# Designing a minibinder for a Thermonema ferredoxin subunit

The binder covers a surface of short strands and neighbouring loops on its target, the nitrite reductase/ring-hydroxylating ferredoxin subunit from Thermonema. This surface offers a strand edge for backbone pairing, a hydrophobic patch and a scattering of polar side chains.

Target sequence: MDSKLQWIALPIEKSQLNEQLPPGKLCRIRINNFFLCLAHTTQGNVYAIEDSCPHRGAPLHQGRLNDYEEIICPLHDYRFDLRTGRAAQHYFGCSDALVFPLRWQAGQLYVGLPEKLLDK

Starting minibinder, 67 residues: MEKIKLDEKIIKILKKFGLTDAYQKENNVIIRDDKKSKLSPSEIDELFKEVKKEAGKKAKVVYIEFN

Here is the predicted structure of the unmutated complex.
Amino acid sequence: MDSKLQWIALPIEKSQLNEQLPPGKLCRIRINNFFLCLAHTTQGNVYAIEDSCPHRGAPLHQGRLNDYEEIICPLHDYRFDLRTGRAAQHYFGCSDALVFPLRWQAGQLYVGLPEKLLDK
Amino acid sequence: MEKIKLDEKIIKILKKFGLTDAYQKENNVIIRDDKKSKLSPSEIDELFKEVKKEAGKKAKVVYIEFN
Repeated sequence: MDSKLQWIALPIEKSQLNEQLPPGKLCRIRINNFFLCLAHTTQGNVYAIEDSCPHRGAPLHQGRLNDYEEIICPLHDYRFDLRTGRAAQHYFGCSDALVFPLRWQAGQLYVGLPEKLLDK
Repeated sequence: MEKIKLDEKIIKILKKFGLTDAYQKENNVIIRDDKKSKLSPSEIDELFKEVKKEAGKKAKVVYIEFN
């Protein structure tokens, strides 16, 4: 099983983070055929989570953030921990969400994605 | 920031879709859309196909839409 990460530069610079993605805001990033949600929490942390809600595929970037480092799905208000992807409750028919590591390199944001996600 | 000048054919494709904020980094084409774009999902799919054809099979196309 290949778990090797490819690190992909995102068009977000550290010096411009608050202008590009203010705290409390979400955006969507498409990388080839993969969709990623980037979240900047009210606590000042940035997270990367799959954009397709695990239950029914609703776009998480259209949802909300609370003050507890959770993203809230816009369709069913399911909550997911942005640090781990763990669902906040035992939701019927819903898995945990996939989260991905972020790194700052030379003032630019990078996301680590498994190679299999980028082969499509 | 280590940005590389875009190929002229890629610039022409981007202009066809009304996009001007883009660059290449590490063989990838990075496109920023500031919400003024009115591209449909199918138009974005076509954009990706055209850019990837010119940039090569190994290149990744990264598209961010700020909300």

The binder's third strand pairs with the target backbone from R28 to N32, and its second helix meets target R30 and N32. Its second strand covers target A9 and P11, while its first strand and the following loop reach target Q108 and Y110.

Every structure and outcome here is computed, and nothing is measured in a laboratory. Each variant is compared with the parent sequence, meaning the best design so far. Residues belong to the binder unless marked as the target's.

## 1. F66L

F66L brings a gain in predicted affinity. In the C-terminal loop, F66 rests against target Q20, whereas the smaller leucine finds no lasting partner. Elsewhere, a salt bridge from K3 replaces M1's contact with target E13, which may contribute. F66L is carried forward.

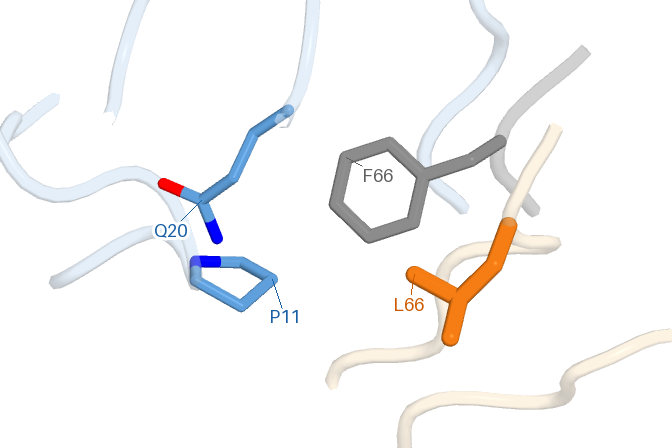
F66L beside target P11 and Q20, with the old side chain gray, the new one orange and target residues blue. Here and below, any dashes link polar atoms that lie close in one sampled model; only those that persist from model to model count as bonds in the text.

## 2. I30A, F48H, K52M, K60R

This variant is predicted to be a far worse binder than the parent sequence. A30 still touches target P11, and R60 adds a hydrogen bond to the backbone of target L118. H48 keeps target R30 but loses target N32, which M52 now contacts. Reduced hydrophobic bulk at positions 30 and 48 is a plausible cause, though no mutation is isolated.

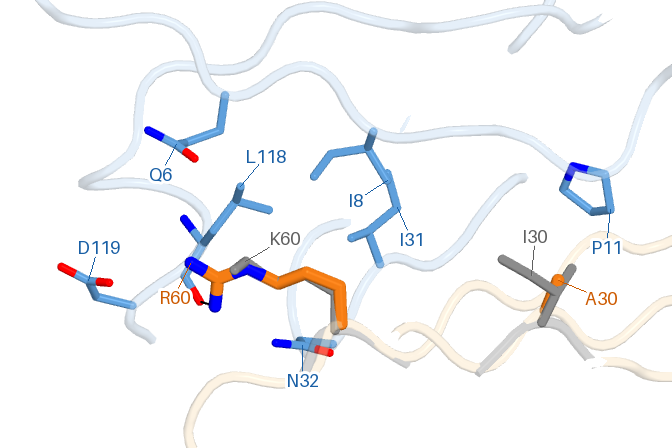
K60R and I30A with target I8, P11, N32 and L118.

## 3. F48Y

With F48Y, interaction with the target is expected to be strongly disfavoured. The ring, on the second helix, still lies against target R30 and N32, and the residue gains hydrogen bonds to their backbone. These contacts do not explain the loss, though stripping water from the new hydroxyl may cost more than its bonds repay.

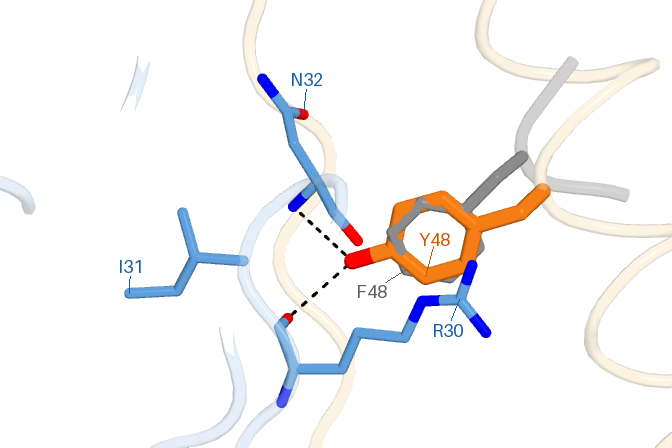
F48Y with target R30, I31 and N32.

## 4. E26Y, F48M, A59R, K60M

These mutations cause a large loss of predicted affinity. In the parent sequence, E26 hydrogen-bonds to target Y110, F48 covers target R30 and N32, A59 grazes target N32, and K60 meets target L118. The variant cannot be placed reliably on the target, so its contacts offer no explanation.

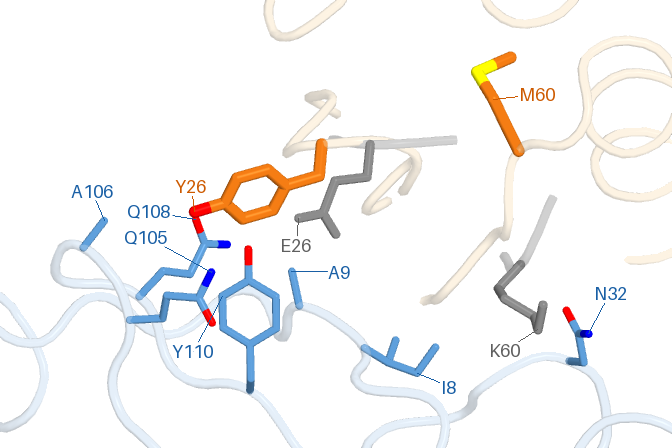
E26Y and K60M, laid onto the earlier design's pose, with target I8, N32, Q108 and Y110.

## 5. I44V, D45E, F48K, V62F

The variant is modelled as a much poorer binder than the parent sequence, and it sits differently. V44 loses a marginal contact with target R30, and E45 loses the salt bridge to it despite keeping its charge. K48 trades aromatic packing for a hydrogen bond to target N32, while F62 leaves target I31 for N32 and L118. Disturbing the helix's hold around target R30 may drive the shift.

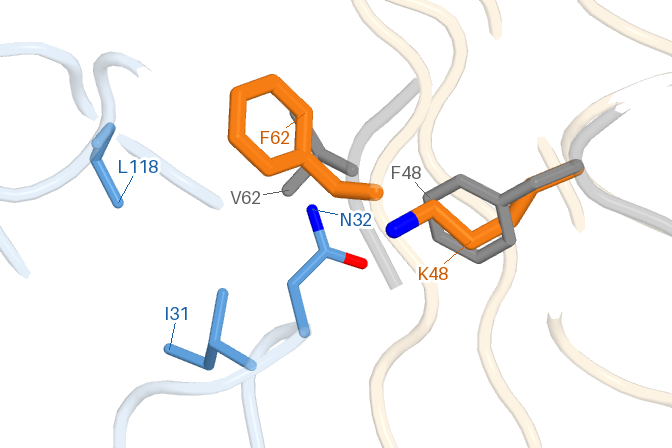
V62F and F48K with target I31, N32 and L118, the old binder laid onto the new pose.

## 6. E26V

E26V is predicted to disfavour the interaction heavily. The loop glutamate lies against target Y110 and hydrogen-bonds to it, whereas the short, nonpolar valine holds no contact. K25 also leaves target A9, although K52 gains target N32. This single mutation suggests that glutamate's reach and hydrogen bonding matter here.

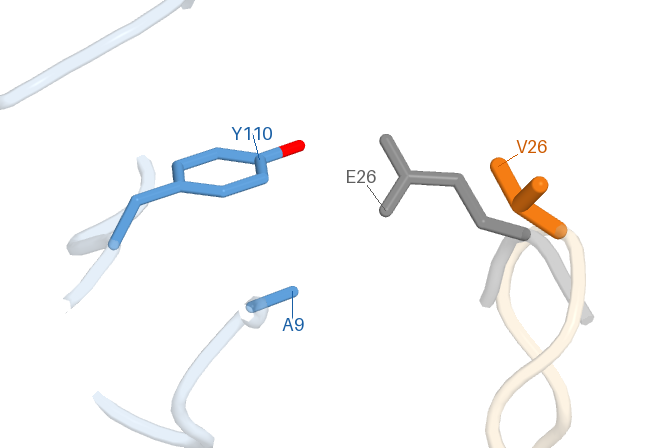
E26V with target A9 and Y110.

## 7. N28F

Predicted affinity falls sharply with N28F. On the second strand, asparagine only brushes target I8, while phenylalanine presses against target I8 and A9. K25 loses its own contact with target A9, so the ring may be crowding its neighbours.

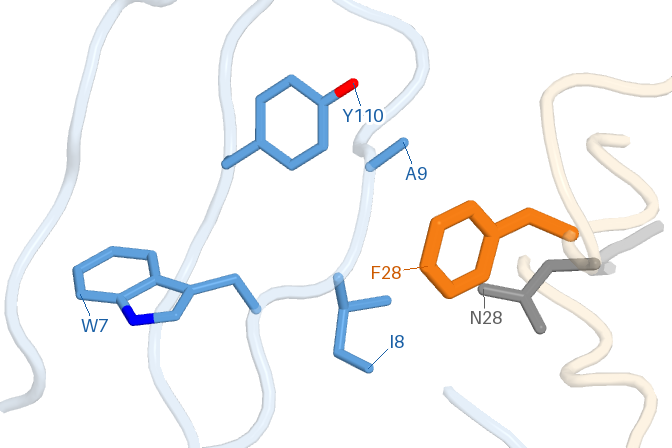
N28F with target W7, I8, A9 and Y110.

## 8. I30L

The I30L variant is predicted to bind better than the parent sequence. Isoleucine on the second strand touches target P11, but leucine spreads across target A9, L10 and P11. Branching farther from the backbone probably fits this surface better. K60 also gains target I8 and N32, and L66 reaches target Q20, while K25 leaves target A9. I30L is carried forward.

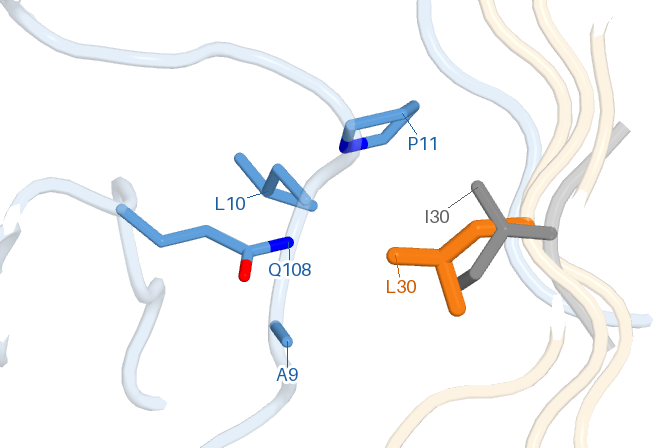
I30L with target A9, L10, P11 and Q108.

## 9. K5E, K52Q, I64V, E65L

Predicted affinity stays about level. Position 5 remains off the interface and position 52 at its margin. V64 loses target I12, L65 loses a backbone hydrogen bond to target R28, and K60 leaves target N32. New polar contacts from Y23 and R32 to target E13 may compensate. The parent sequence stays.

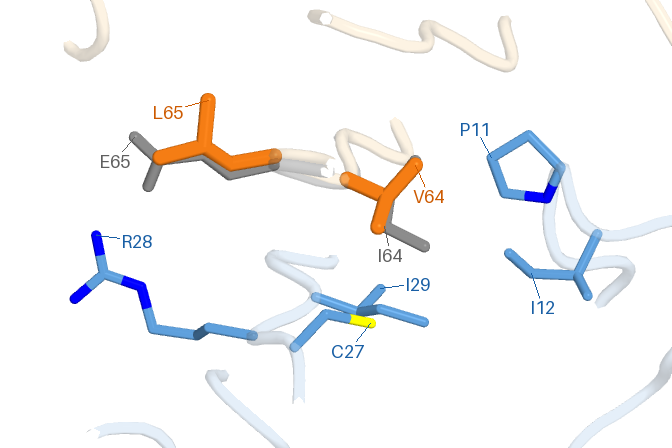
I64V and E65L with target P11, I12, C27, R28 and I29.

## 10. Y23F, L30I, Y63F, I64F

This variant is computed to be a worse binder than the parent sequence. F63 keeps its backbone pairing and F64 its hydrophobic partners, but I30 loses target A9. Positions 23 and 25 stop hydrogen-bonding to target Q108, and E26 leaves target Y110. Together these losses may outweigh new contacts, such as R32's with target Q20.

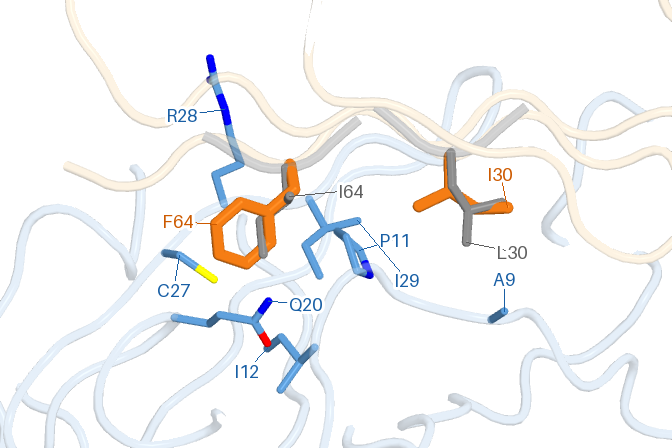
I64F and L30I with target A9, P11, I12, C27 and I29.

## 11. Y23A, I31M, V62K, L66N

Under these mutations, the modelled interaction is strongly disfavoured, and no dependable arrangement emerges. In the parent sequence, Y23 bonds to target Q108, I31 skims target P11, V62 meets target I31, and L66 touches target Q20. A charge at hydrophobic position 62 is one suspect, but its effect cannot be separated from the rest.

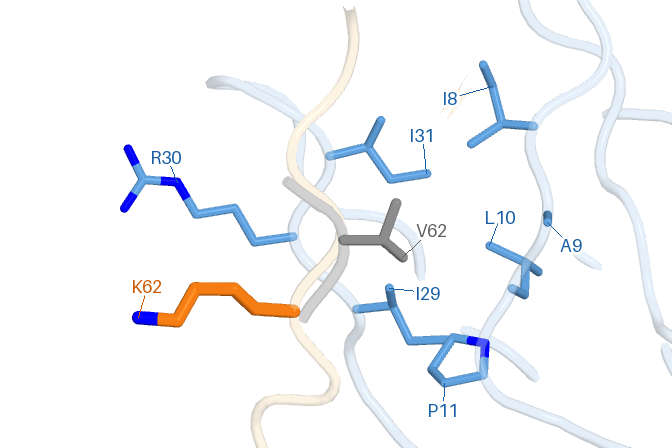
V62K with target I8, P11, I29 and I31.

## 12. Y63L

Y63L leaves predicted affinity about unchanged and is not kept. This third-strand residue bonds to target R30 through backbone atoms, which leucine supplies as readily as tyrosine. Added packing between E65 and target R28 brings no clear benefit.

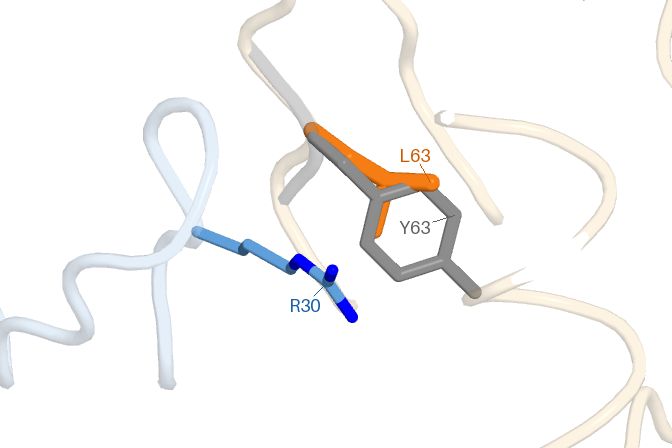
Y63L with target R30.

## 13. V61I

The V61I variant is predicted to bind about as well as the parent sequence, which stays. Both residues are beta-branched and suit a strand. The backbone hydrogen bonds to target N32 persist, and the extra carbon finds no new target partner.

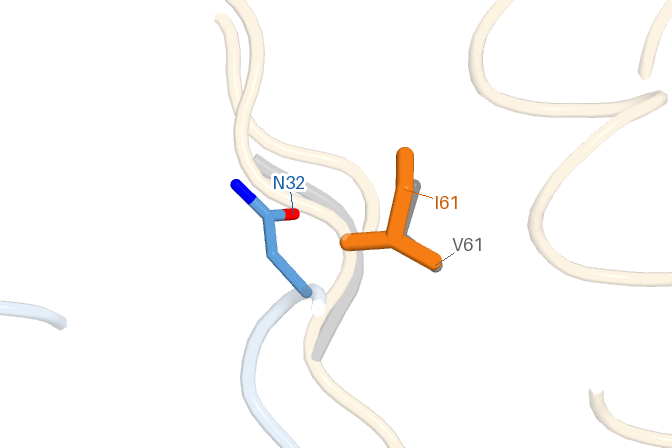
V61I with target N32.

## 14. K25Y, E26F, N28Y, V62M

Interaction with the target is expected to be greatly disfavoured. Y25 hydrogen-bonds to target Y110 instead of Q108, Y28 engages target W7, I8 and A9, and M62 spreads across the hydrophobic patch. However, F26 loses the bond to target Y110, and K60 leaves target N32 and L118. The result echoes the single mutations at positions 26 and 28, suggesting that added bulk cannot replace a good fit.

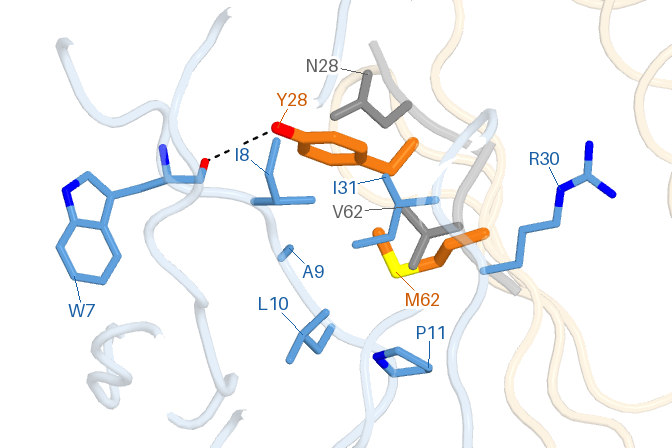
V62M and N28Y with target W7, I8, A9, P11 and I31.

## 15. I64A

I64A gives roughly equal predicted affinity and is not kept. Alanine retains target P11 and I29 but no longer reaches target I12 or C27. Other contacts may make up the difference: L66 meets target C27, K25 rests against target Q108, and R32 forms a salt bridge with target E13.

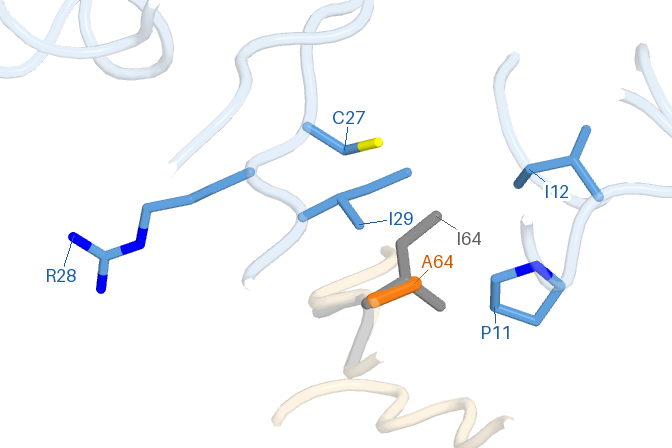
I64A with target P11, I12, C27 and I29.

## 16. Y23F

The Y23F variant is modelled as about as good a binder as the parent sequence, which stays. Without its hydroxyl, this first-strand ring lies against target P11, and both it and K25 lose their hydrogen bonds to target Q108. Those bonds appear replaceable, perhaps by new contacts such as R32's salt bridge to target E13.

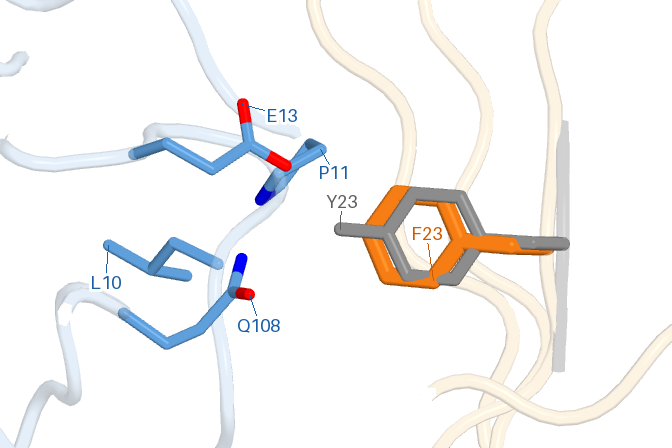
Y23F with target P11, E13 and Q108.

## 17. K52R

With K52R, the predicted interaction is essentially unaffected. Arginine on the second helix settles against target N32, which lysine only grazes. The charge is conserved and the extra contact seems to add little, so the mutation is not kept.

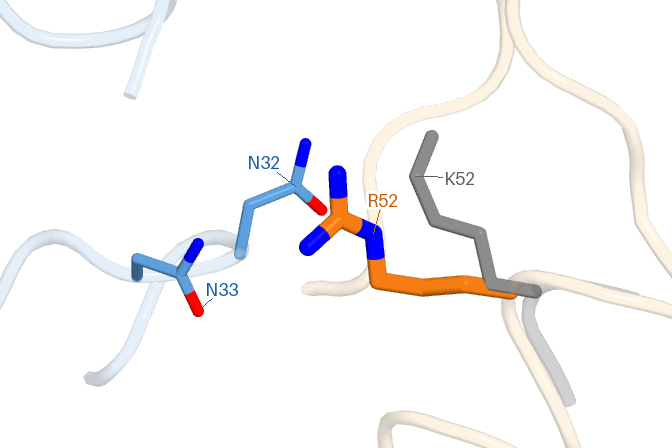
K52R with target N32 and N33.

## 18. M1Q, K35G, V61I, Y63L

This combination yields a gain in predicted affinity. Loop positions 1 and 35 hold no lasting target contact before or after. I61 and L63 preserve the strand pairing, and E65 gains packing against target R28, as it does with Y63L alone. Since V61I and Y63L are each neutral alone, the gain may come from the loop mutations or from the combination, and the contacts do not settle which. All four are carried forward.

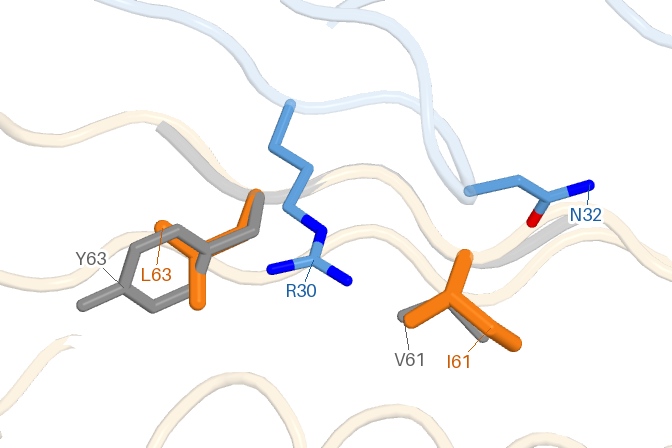
V61I and Y63L with target R30 and N32.

## 19. E26Q, A59D, I61T, L66D

The variant is predicted to be a far weaker binder than the parent sequence. T61 keeps its backbone bonds, and D59 and D66 remain marginal. Q26 loses the hydrogen bond to target Y110, while R32 and E65 lose packing against target P11 and R28, respectively. The loss fits a need for glutamate at position 26, though E26Q is not tested alone.

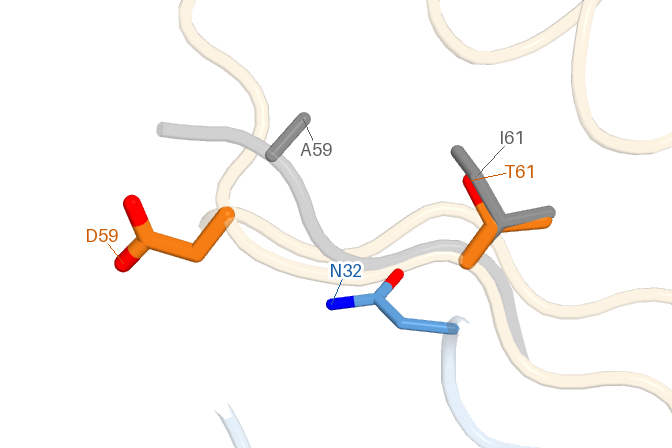
I61T and A59D with target N32.

## What this target wants from a binder

The best design is variant 18, which carries M1Q, I30L, K35G, V61I, Y63L and F66L and is predicted to bind far better than the start.

Final sequence: QEKIKLDEKIIKILKKFGLTDAYQKENNVLIRDDGKSKLSPSEIDELFKEVKKEAGKKAKIVLIELN

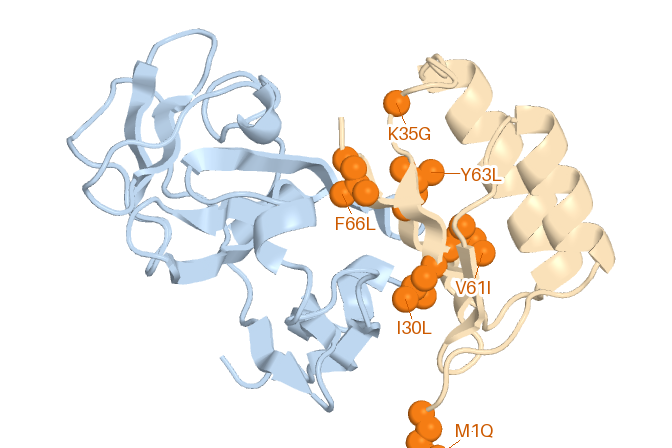
The final complex, with the target pale blue, the binder pale orange and side chains that differ from the start as orange spheres.

The predictions favour a strand whose positions 61, 63 and 65 pair with the backbone of target N32, R30 and R28. Side chains have some freedom here: valine or isoleucine at 61, tyrosine or leucine at 63, and a residue as small as alanine at 64. Compact, hydrophobic V62 against target I31 and acidic D45 against target R30 seem worth keeping, although neither is tested alone.

Around that strand, the clearest preferences are glutamate at 26 for target Y110, leucine at 30 across target A9 to P11, and phenylalanine at 48 against target R30 and N32. Leucine is also favoured over phenylalanine at peripheral position 66. The predictions argue against replacing E26 or F48 and against an aromatic ring at 28, even where the mutation adds contacts.